The target was the regulatory protein ArsR from Thermodesulfobium.

Target sequence: MNLDQIIKISNALANDSRFKILQSISSNPKISCTEVIKALDITQPAVSHHLKILNDAGLIEINRKGQYGLCSLNNAVLEDYLKSIQKIFLKK

Starting minibinder sequence: SSPEELAEEALREAKRAAKELGPEEALEDMLFSFWLAGEDEAMEAFLEKARESPDFSEEEVERGVEAYEEEIRDLERRN

All structures and binding outcomes described here were computed, and none was measured.

With Arg78His applied to the starting binder, predicted binding to the target was maintained. Arg78, in the binder's fourth helix, had formed a hydrogen bond with target Asn55, whereas the shorter histidine made no lasting contact. That bond apparently contributed little, and the starting design remained the parent sequence.

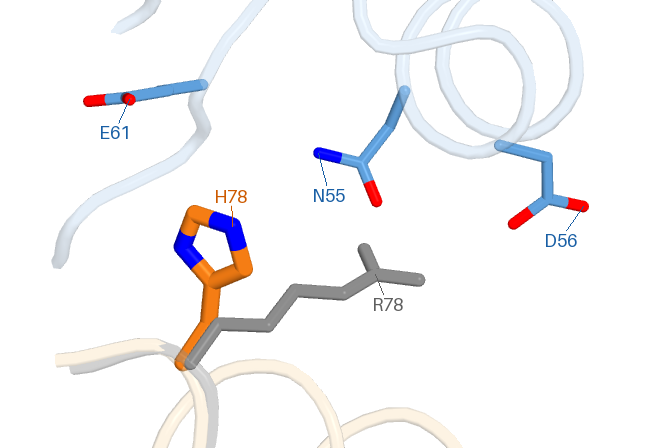
Arg78His near target Asn55, Asp56 and Glu61, with the old side chain in gray, the new one in orange and target residues in blue. In every panel, a dashed line is a polar contact in that particular model; the text follows the consensus of the predictions, so the two can differ.

Glu25Ser, in the binder's second helix, had no appreciable effect on predicted binding. The glutamate's hydrogen bond to target His49 disappeared, and serine found no stable partner. Elsewhere, binder Arg78 gained a salt bridge with target Asp56, which may have offset the loss. The replacement was not kept.

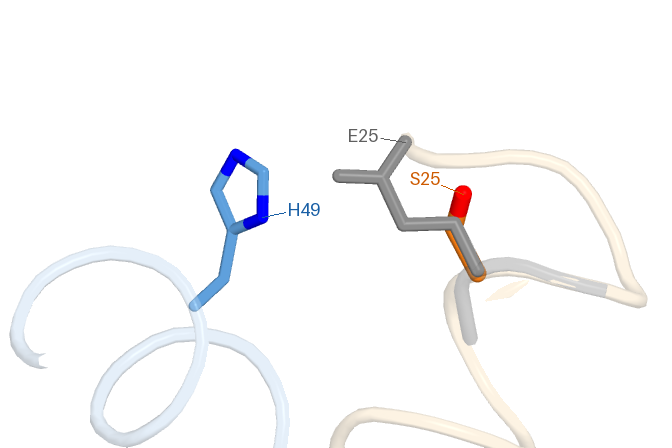
Glu25Ser beside target His49.

Following Asn79Ser, at the binder's C-terminus, modelled binding was essentially unaltered. Asparagine had been hydrogen-bonded to Asn63 in a strand of the target, which serine only grazed. A bond made by a chain end, which is often mobile, may have been worth little. The parent sequence was unchanged.

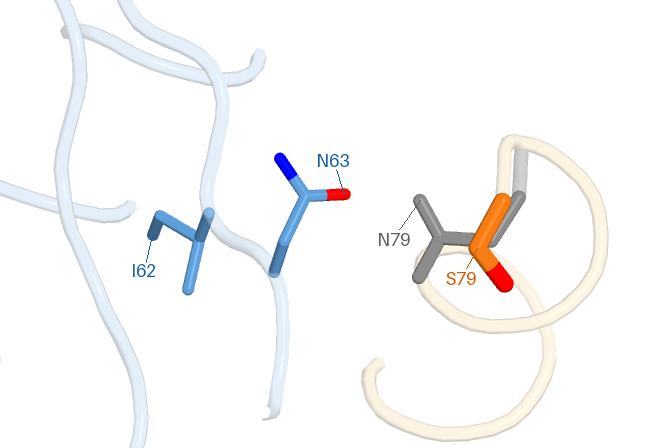
Asn79Ser beside target Ile62 and Asn63.

With Glu71Leu applied in the binder's fourth helix, predicted binding was greatly enhanced. Both side chains rested against target Lys52, but leucine offered a wholly nonpolar surface to the hydrocarbon stem of the lysine, which probably suited it better. Around the same lysine, binder Glu25 gained a salt bridge and Glu28 packed more closely, while binder Trp35 reached target Ile62. The gain came despite binder Glu13 losing a hydrogen bond to the backbone of target Gln44, and binder Asp29 its packing against target Pro45. This variant became the parent sequence.

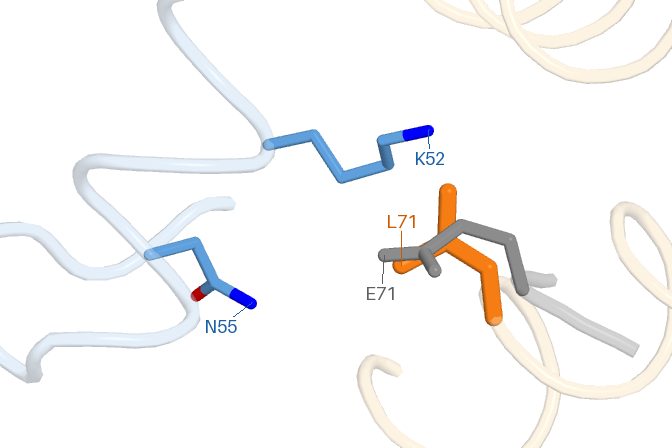
Glu71Leu beside target Lys52 and Asn55.

Leu36Gln and Leu75Gln together weakened predicted binding severely, and the binder could no longer be placed on the target with confidence. Leu36, in the second helix, had lain against target Cys33 and Ser48 and formed a backbone-to-backbone hydrogen bond with target Gly69. Leu75, in the fourth helix, had only brushed target Asn55 and Ile62. A polar amide at the more engaged position 36 was the likelier cause, although either replacement might have disturbed the binder's own packing. Both were discarded.

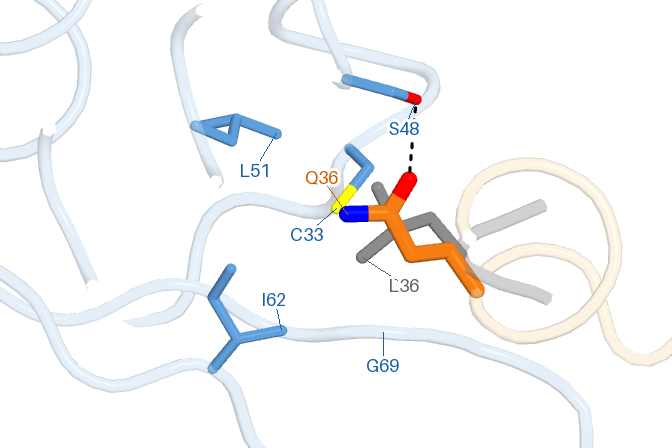
Leu36Gln among target Cys33, Ser48, Leu51, Ile62 and Gly69.

Following Ser33Thr, in the binder's second helix, predicted binding was enhanced. Serine had packed against target Gln44 and formed hydrogen bonds with it. Threonine kept the packing but bonded to target Ser48 instead. Binder Glu13 now lay against target Gln44 and hydrogen-bonded to it, and binder Ala17 met target Pro45, although binder Asp29 and Trp35 each gave up a contact. The added methyl group may have improved the fit while preserving a neutral hydroxyl. Thr33 was carried forward.

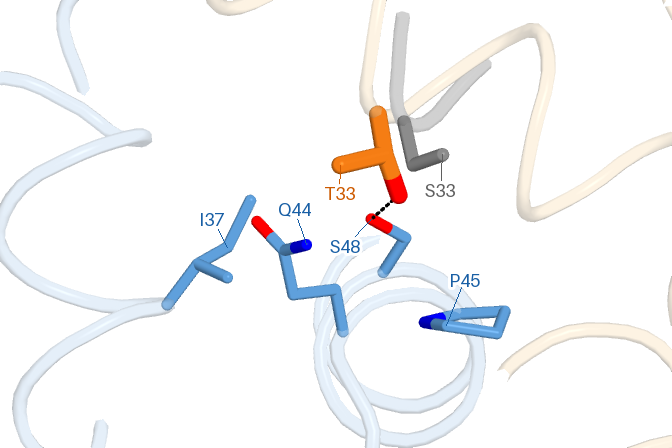
Ser33Thr among target Ile37, Gln44, Pro45 and Ser48.

With Arg16Ser and Asn79Gln applied, binding was predicted to be stronger again. Position 16, in the binder's first helix, made only marginal contact with target Thr43 as either residue. At the C-terminus, asparagine had by now been only skimming target Ile62 and Asn63, whereas the longer glutamine settled against Asn63. The added reach may have helped, but the contributions of the two replacements could not be separated. Both entered the parent sequence.

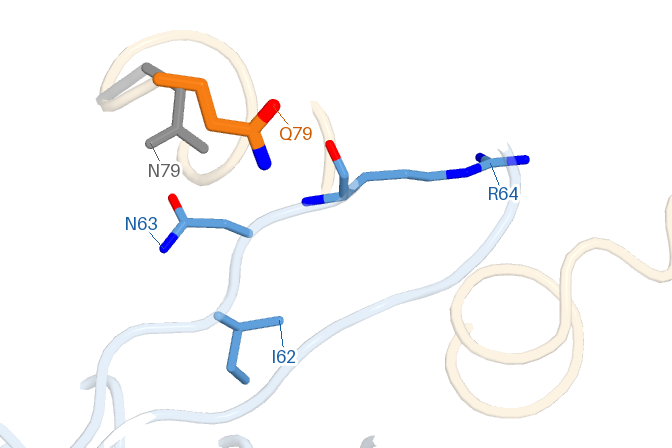
Asn79Gln beside target Ile62, Asn63 and Arg64.

Glu13Gln combined with Leu75Val weakened modelled binding sharply. In the binder's first helix, Glu13 had packed along target Thr43, Gln44 and Pro45, with a hydrogen bond to Gln44. Glutamine lost the Thr43 contact and bonded to the backbone of Gln44. Val75 rested against target Ile62, and binder Arg78 gained contacts with target Asn55 and Asp56, but binder Asp74 came close to the similarly charged Asp56. That repulsion or the loss of the carboxylate at position 13 could have been responsible, and neither replacement was kept.

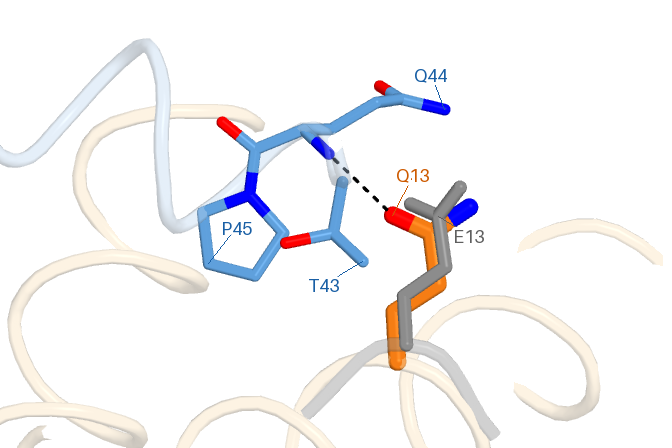
Glu13Gln beside target Thr43, Gln44 and Pro45.

Following Leu71Tyr, computed binding to the target improved. Tyrosine preserved the packing against target Lys52 and added hydrogen bonds to target Asn55 and Asp56. Its ring apparently supplied a nonpolar surface, as leucine had, while its hydroxyl reached the polar residues farther along the target helix. Binder Gln79 also gained a hydrogen bond to the backbone of target Ile62, although binder Glu28 and Phe32 lost some packing. The variant became the new parent sequence.

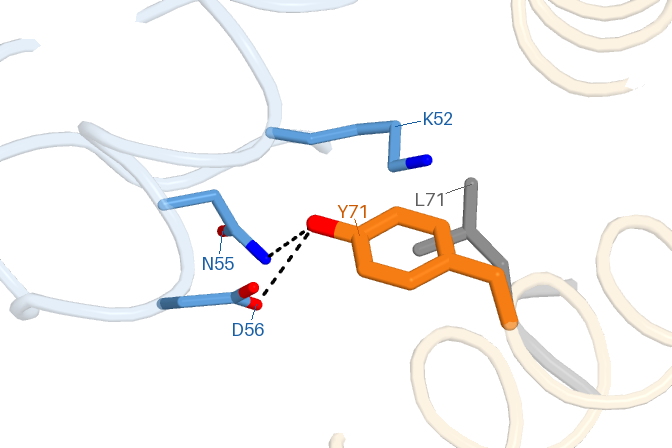
Leu71Tyr beside target Lys52, Asn55 and Asp56.

With Glu28Phe applied in the binder's second helix, predicted binding was reduced. The glutamate had formed a salt bridge with target Lys52, whereas phenylalanine could only lie against it. Farther away, binder Glu13 lost its contacts with target Thr43 and Gln44. Nonpolar contact with the lysine, useful from position 71, thus seemed a poor substitute for charge pairing from position 28, and the glutamate was retained.

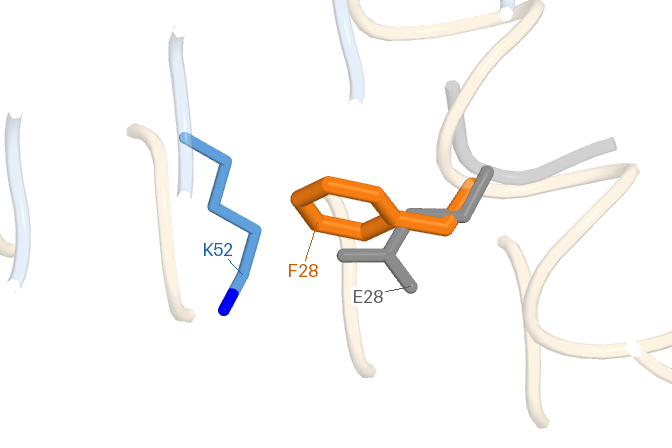
Glu28Phe beside target Lys52.

Phe32Asn, also in the second helix, weakened predicted binding considerably. The aromatic ring had packed against target Lys52 and Ile62, while the small, polar asparagine scarcely reached target Ser48 and Lys52. Binder Tyr71 also lost its hydrogen bond to target Asp56. The variant probably left a largely nonpolar patch poorly covered, and it was set aside.

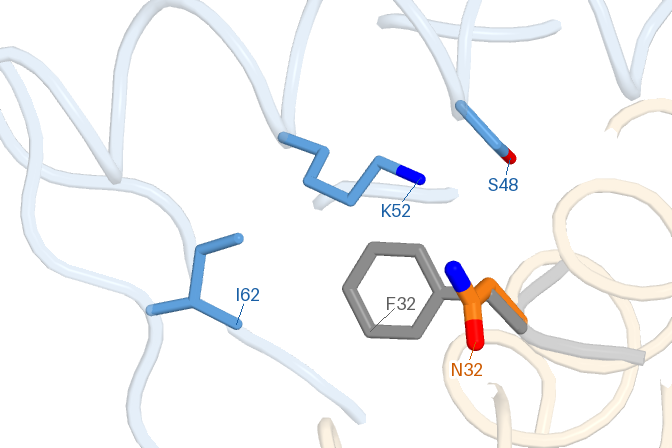
Phe32Asn among target Ser48, Lys52 and Ile62.

Following Ser16Tyr and Leu21Val, both in the binder's first helix, modelled binding was reduced. Despite its size, tyrosine came no more into contact with target Thr43 than serine had. Leu21 had rested against target His49, which the shorter valine hardly reached, and binder Glu25 lost its salt bridge to target Lys52. Looser packing around the histidine was a plausible cause, although an effect of the tyrosine could not be excluded. Neither replacement was adopted.

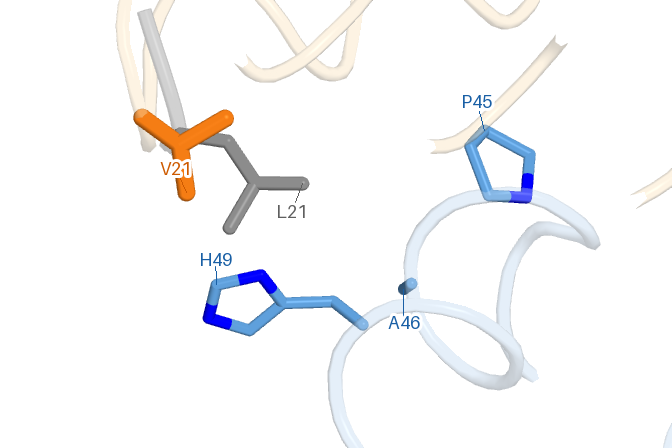
Leu21Val near target Pro45, Ala46 and His49.

With Phe32Leu applied, binding was expected to remain about the same. Leucine packed against target Ser48 and Lys52, giving up the contact with Ile62. Binder Arg78 gained a hydrogen bond to target Asn55, while some contacts with target His49 and Asp56 lapsed. Taken with the asparagine variant, this suggested that position 32 needed nonpolar bulk but not necessarily an aromatic ring. The parent sequence kept its phenylalanine.

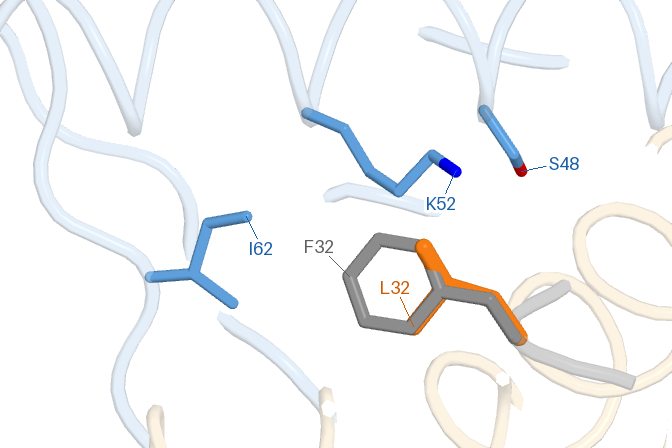
Phe32Leu among target Ser48, Lys52 and Ile62.

Glu28Asp together with Leu75Val had little effect on predicted binding. Aspartate preserved the salt bridge to target Lys52, consistent with charge mattering more than length at position 28, and valine remained at the fringe of the interface near target Asn55 and Ile62. Binder Tyr71 gained packing against target Asp56, while binder Glu25 lost its salt bridge and Gln79 its hydrogen bond. The pair was not kept, but its tolerance of Val75 pointed tentatively to Glu13Gln as the cause of the earlier decline.

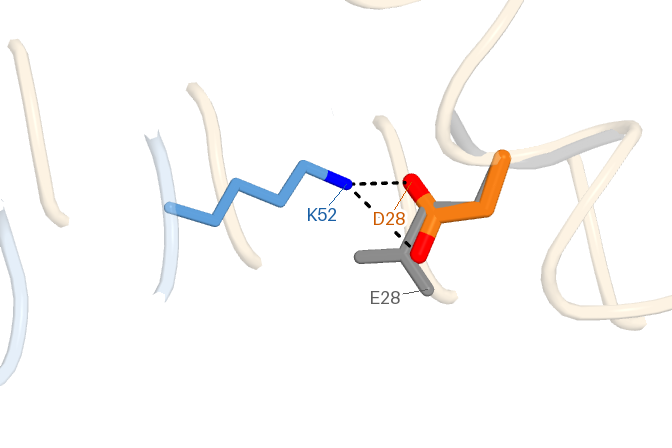
Glu28Asp beside target Lys52.

Following Glu13Leu, predicted binding fell steeply. Leucine still lay against target Thr43 and Pro45 but lost both the packing and the hydrogen bond with Gln44, and binder Glu25 lost contacts with target His49 and Lys52. Since the variant carrying glutamine had also fared poorly, the carboxylate itself may have mattered. It sat near the start of a target helix, where negative charge is generally favorable. Glu13 was retained.

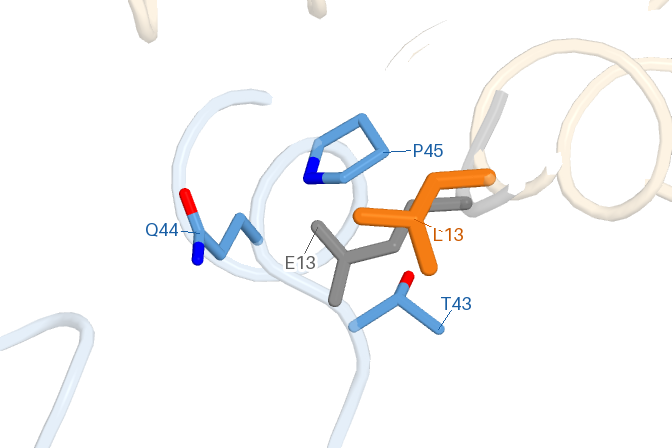
Glu13Leu beside target Thr43, Gln44 and Pro45.

With Ala26Leu applied in the binder's second helix, computed binding was greatly reduced. Alanine had only just reached target Pro45, and leucine packed directly against it. However, binder Ala17 shifted from Pro45 to target Thr43, binder Glu25 lost its salt bridge to target Lys52, and binder Tyr71 lost its hydrogen bond to target Asp56. The larger side chain probably crowded a close-fitting site and displaced its neighbors, and it was not adopted.

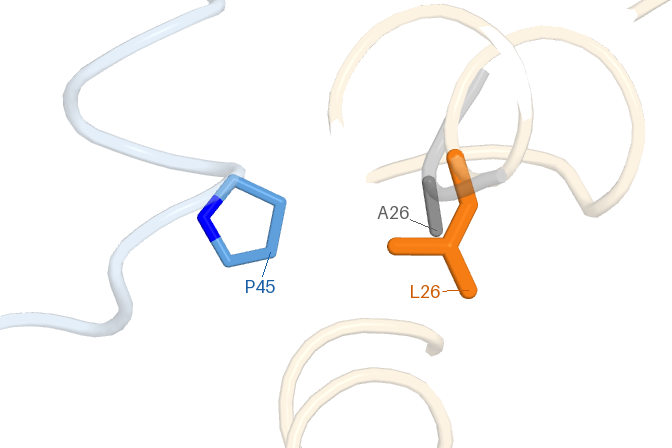
Ala26Leu beside target Pro45.

Thr33Asp weakened predicted binding markedly. Like threonine, aspartate packed against target Gln44 and hydrogen-bonded to target Ser48, so its own contacts did not explain the result. Binder Glu13, however, lost its hold on target Thr43 and Gln44, and a new salt bridge between binder Asp40 and target Arg64 did not compensate. Partly burying a charge, or bringing it near Glu13, may have been costly. The parent sequence kept its threonine.

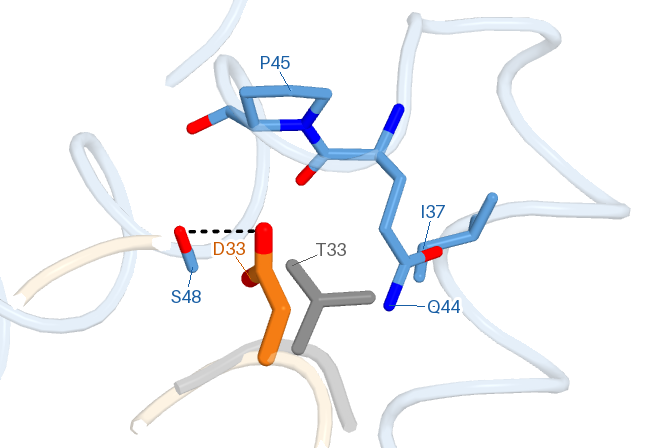
Thr33Asp among target Ile37, Gln44, Pro45 and Ser48.

The best design overall was therefore the variant obtained with Leu71Tyr, which differed from the start by Arg16Ser, Ser33Thr, Glu71Tyr and Asn79Gln. It was predicted to bind far better than the starting design, with a confidently modelled interface.

Final sequence: SSPEELAEEALREAKSAAKELGPEEALEDMLFTFWLAGEDEAMEAFLEKARESPDFSEEEVERGVEAYEEYIRDLERRQ

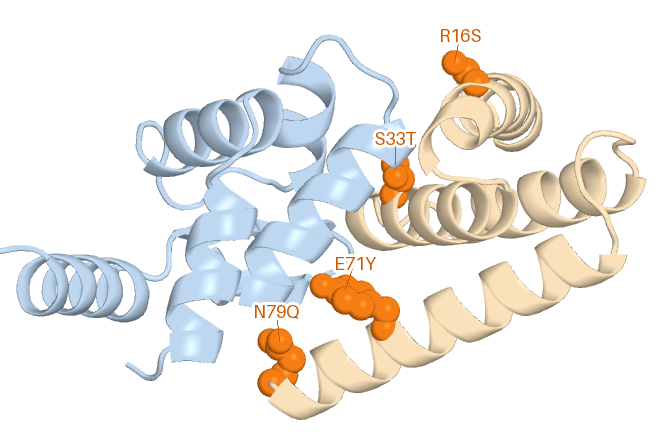
The final complex, with the target in pale blue, the binder in pale orange and the side chains that differ from the start as orange spheres.

Overall, the predictions favored a binder that fitted closely along the target helix bearing Gln44, Pro45, Ser48, His49 and Lys52. At the start of that helix, they favored glutamate at binder position 13, a neutral threonine at 33 and a small residue at 26. Around target Lys52, they favored acidic side chains at binder positions 28 and, as far as the untested Asp29 indicated, 29, together with nonpolar bulk at 32 and 71. Tyrosine served best at 71, where it also reached target Asn55 and Asp56. Binder Leu21 against target His49, Leu36 against target Cys33 and Gln79 against target Asn63 were also part of the preferred design, although the evidence for each came from paired replacements. Binder positions 25, 78 and 79 tolerated shorter side chains in the starting design. The changes to avoid, according to the predictions, were removing the acid at 13 or 28, adding bulk at 26, placing a negative charge at 33, and introducing a polar amide at 32 or, probably, at 36.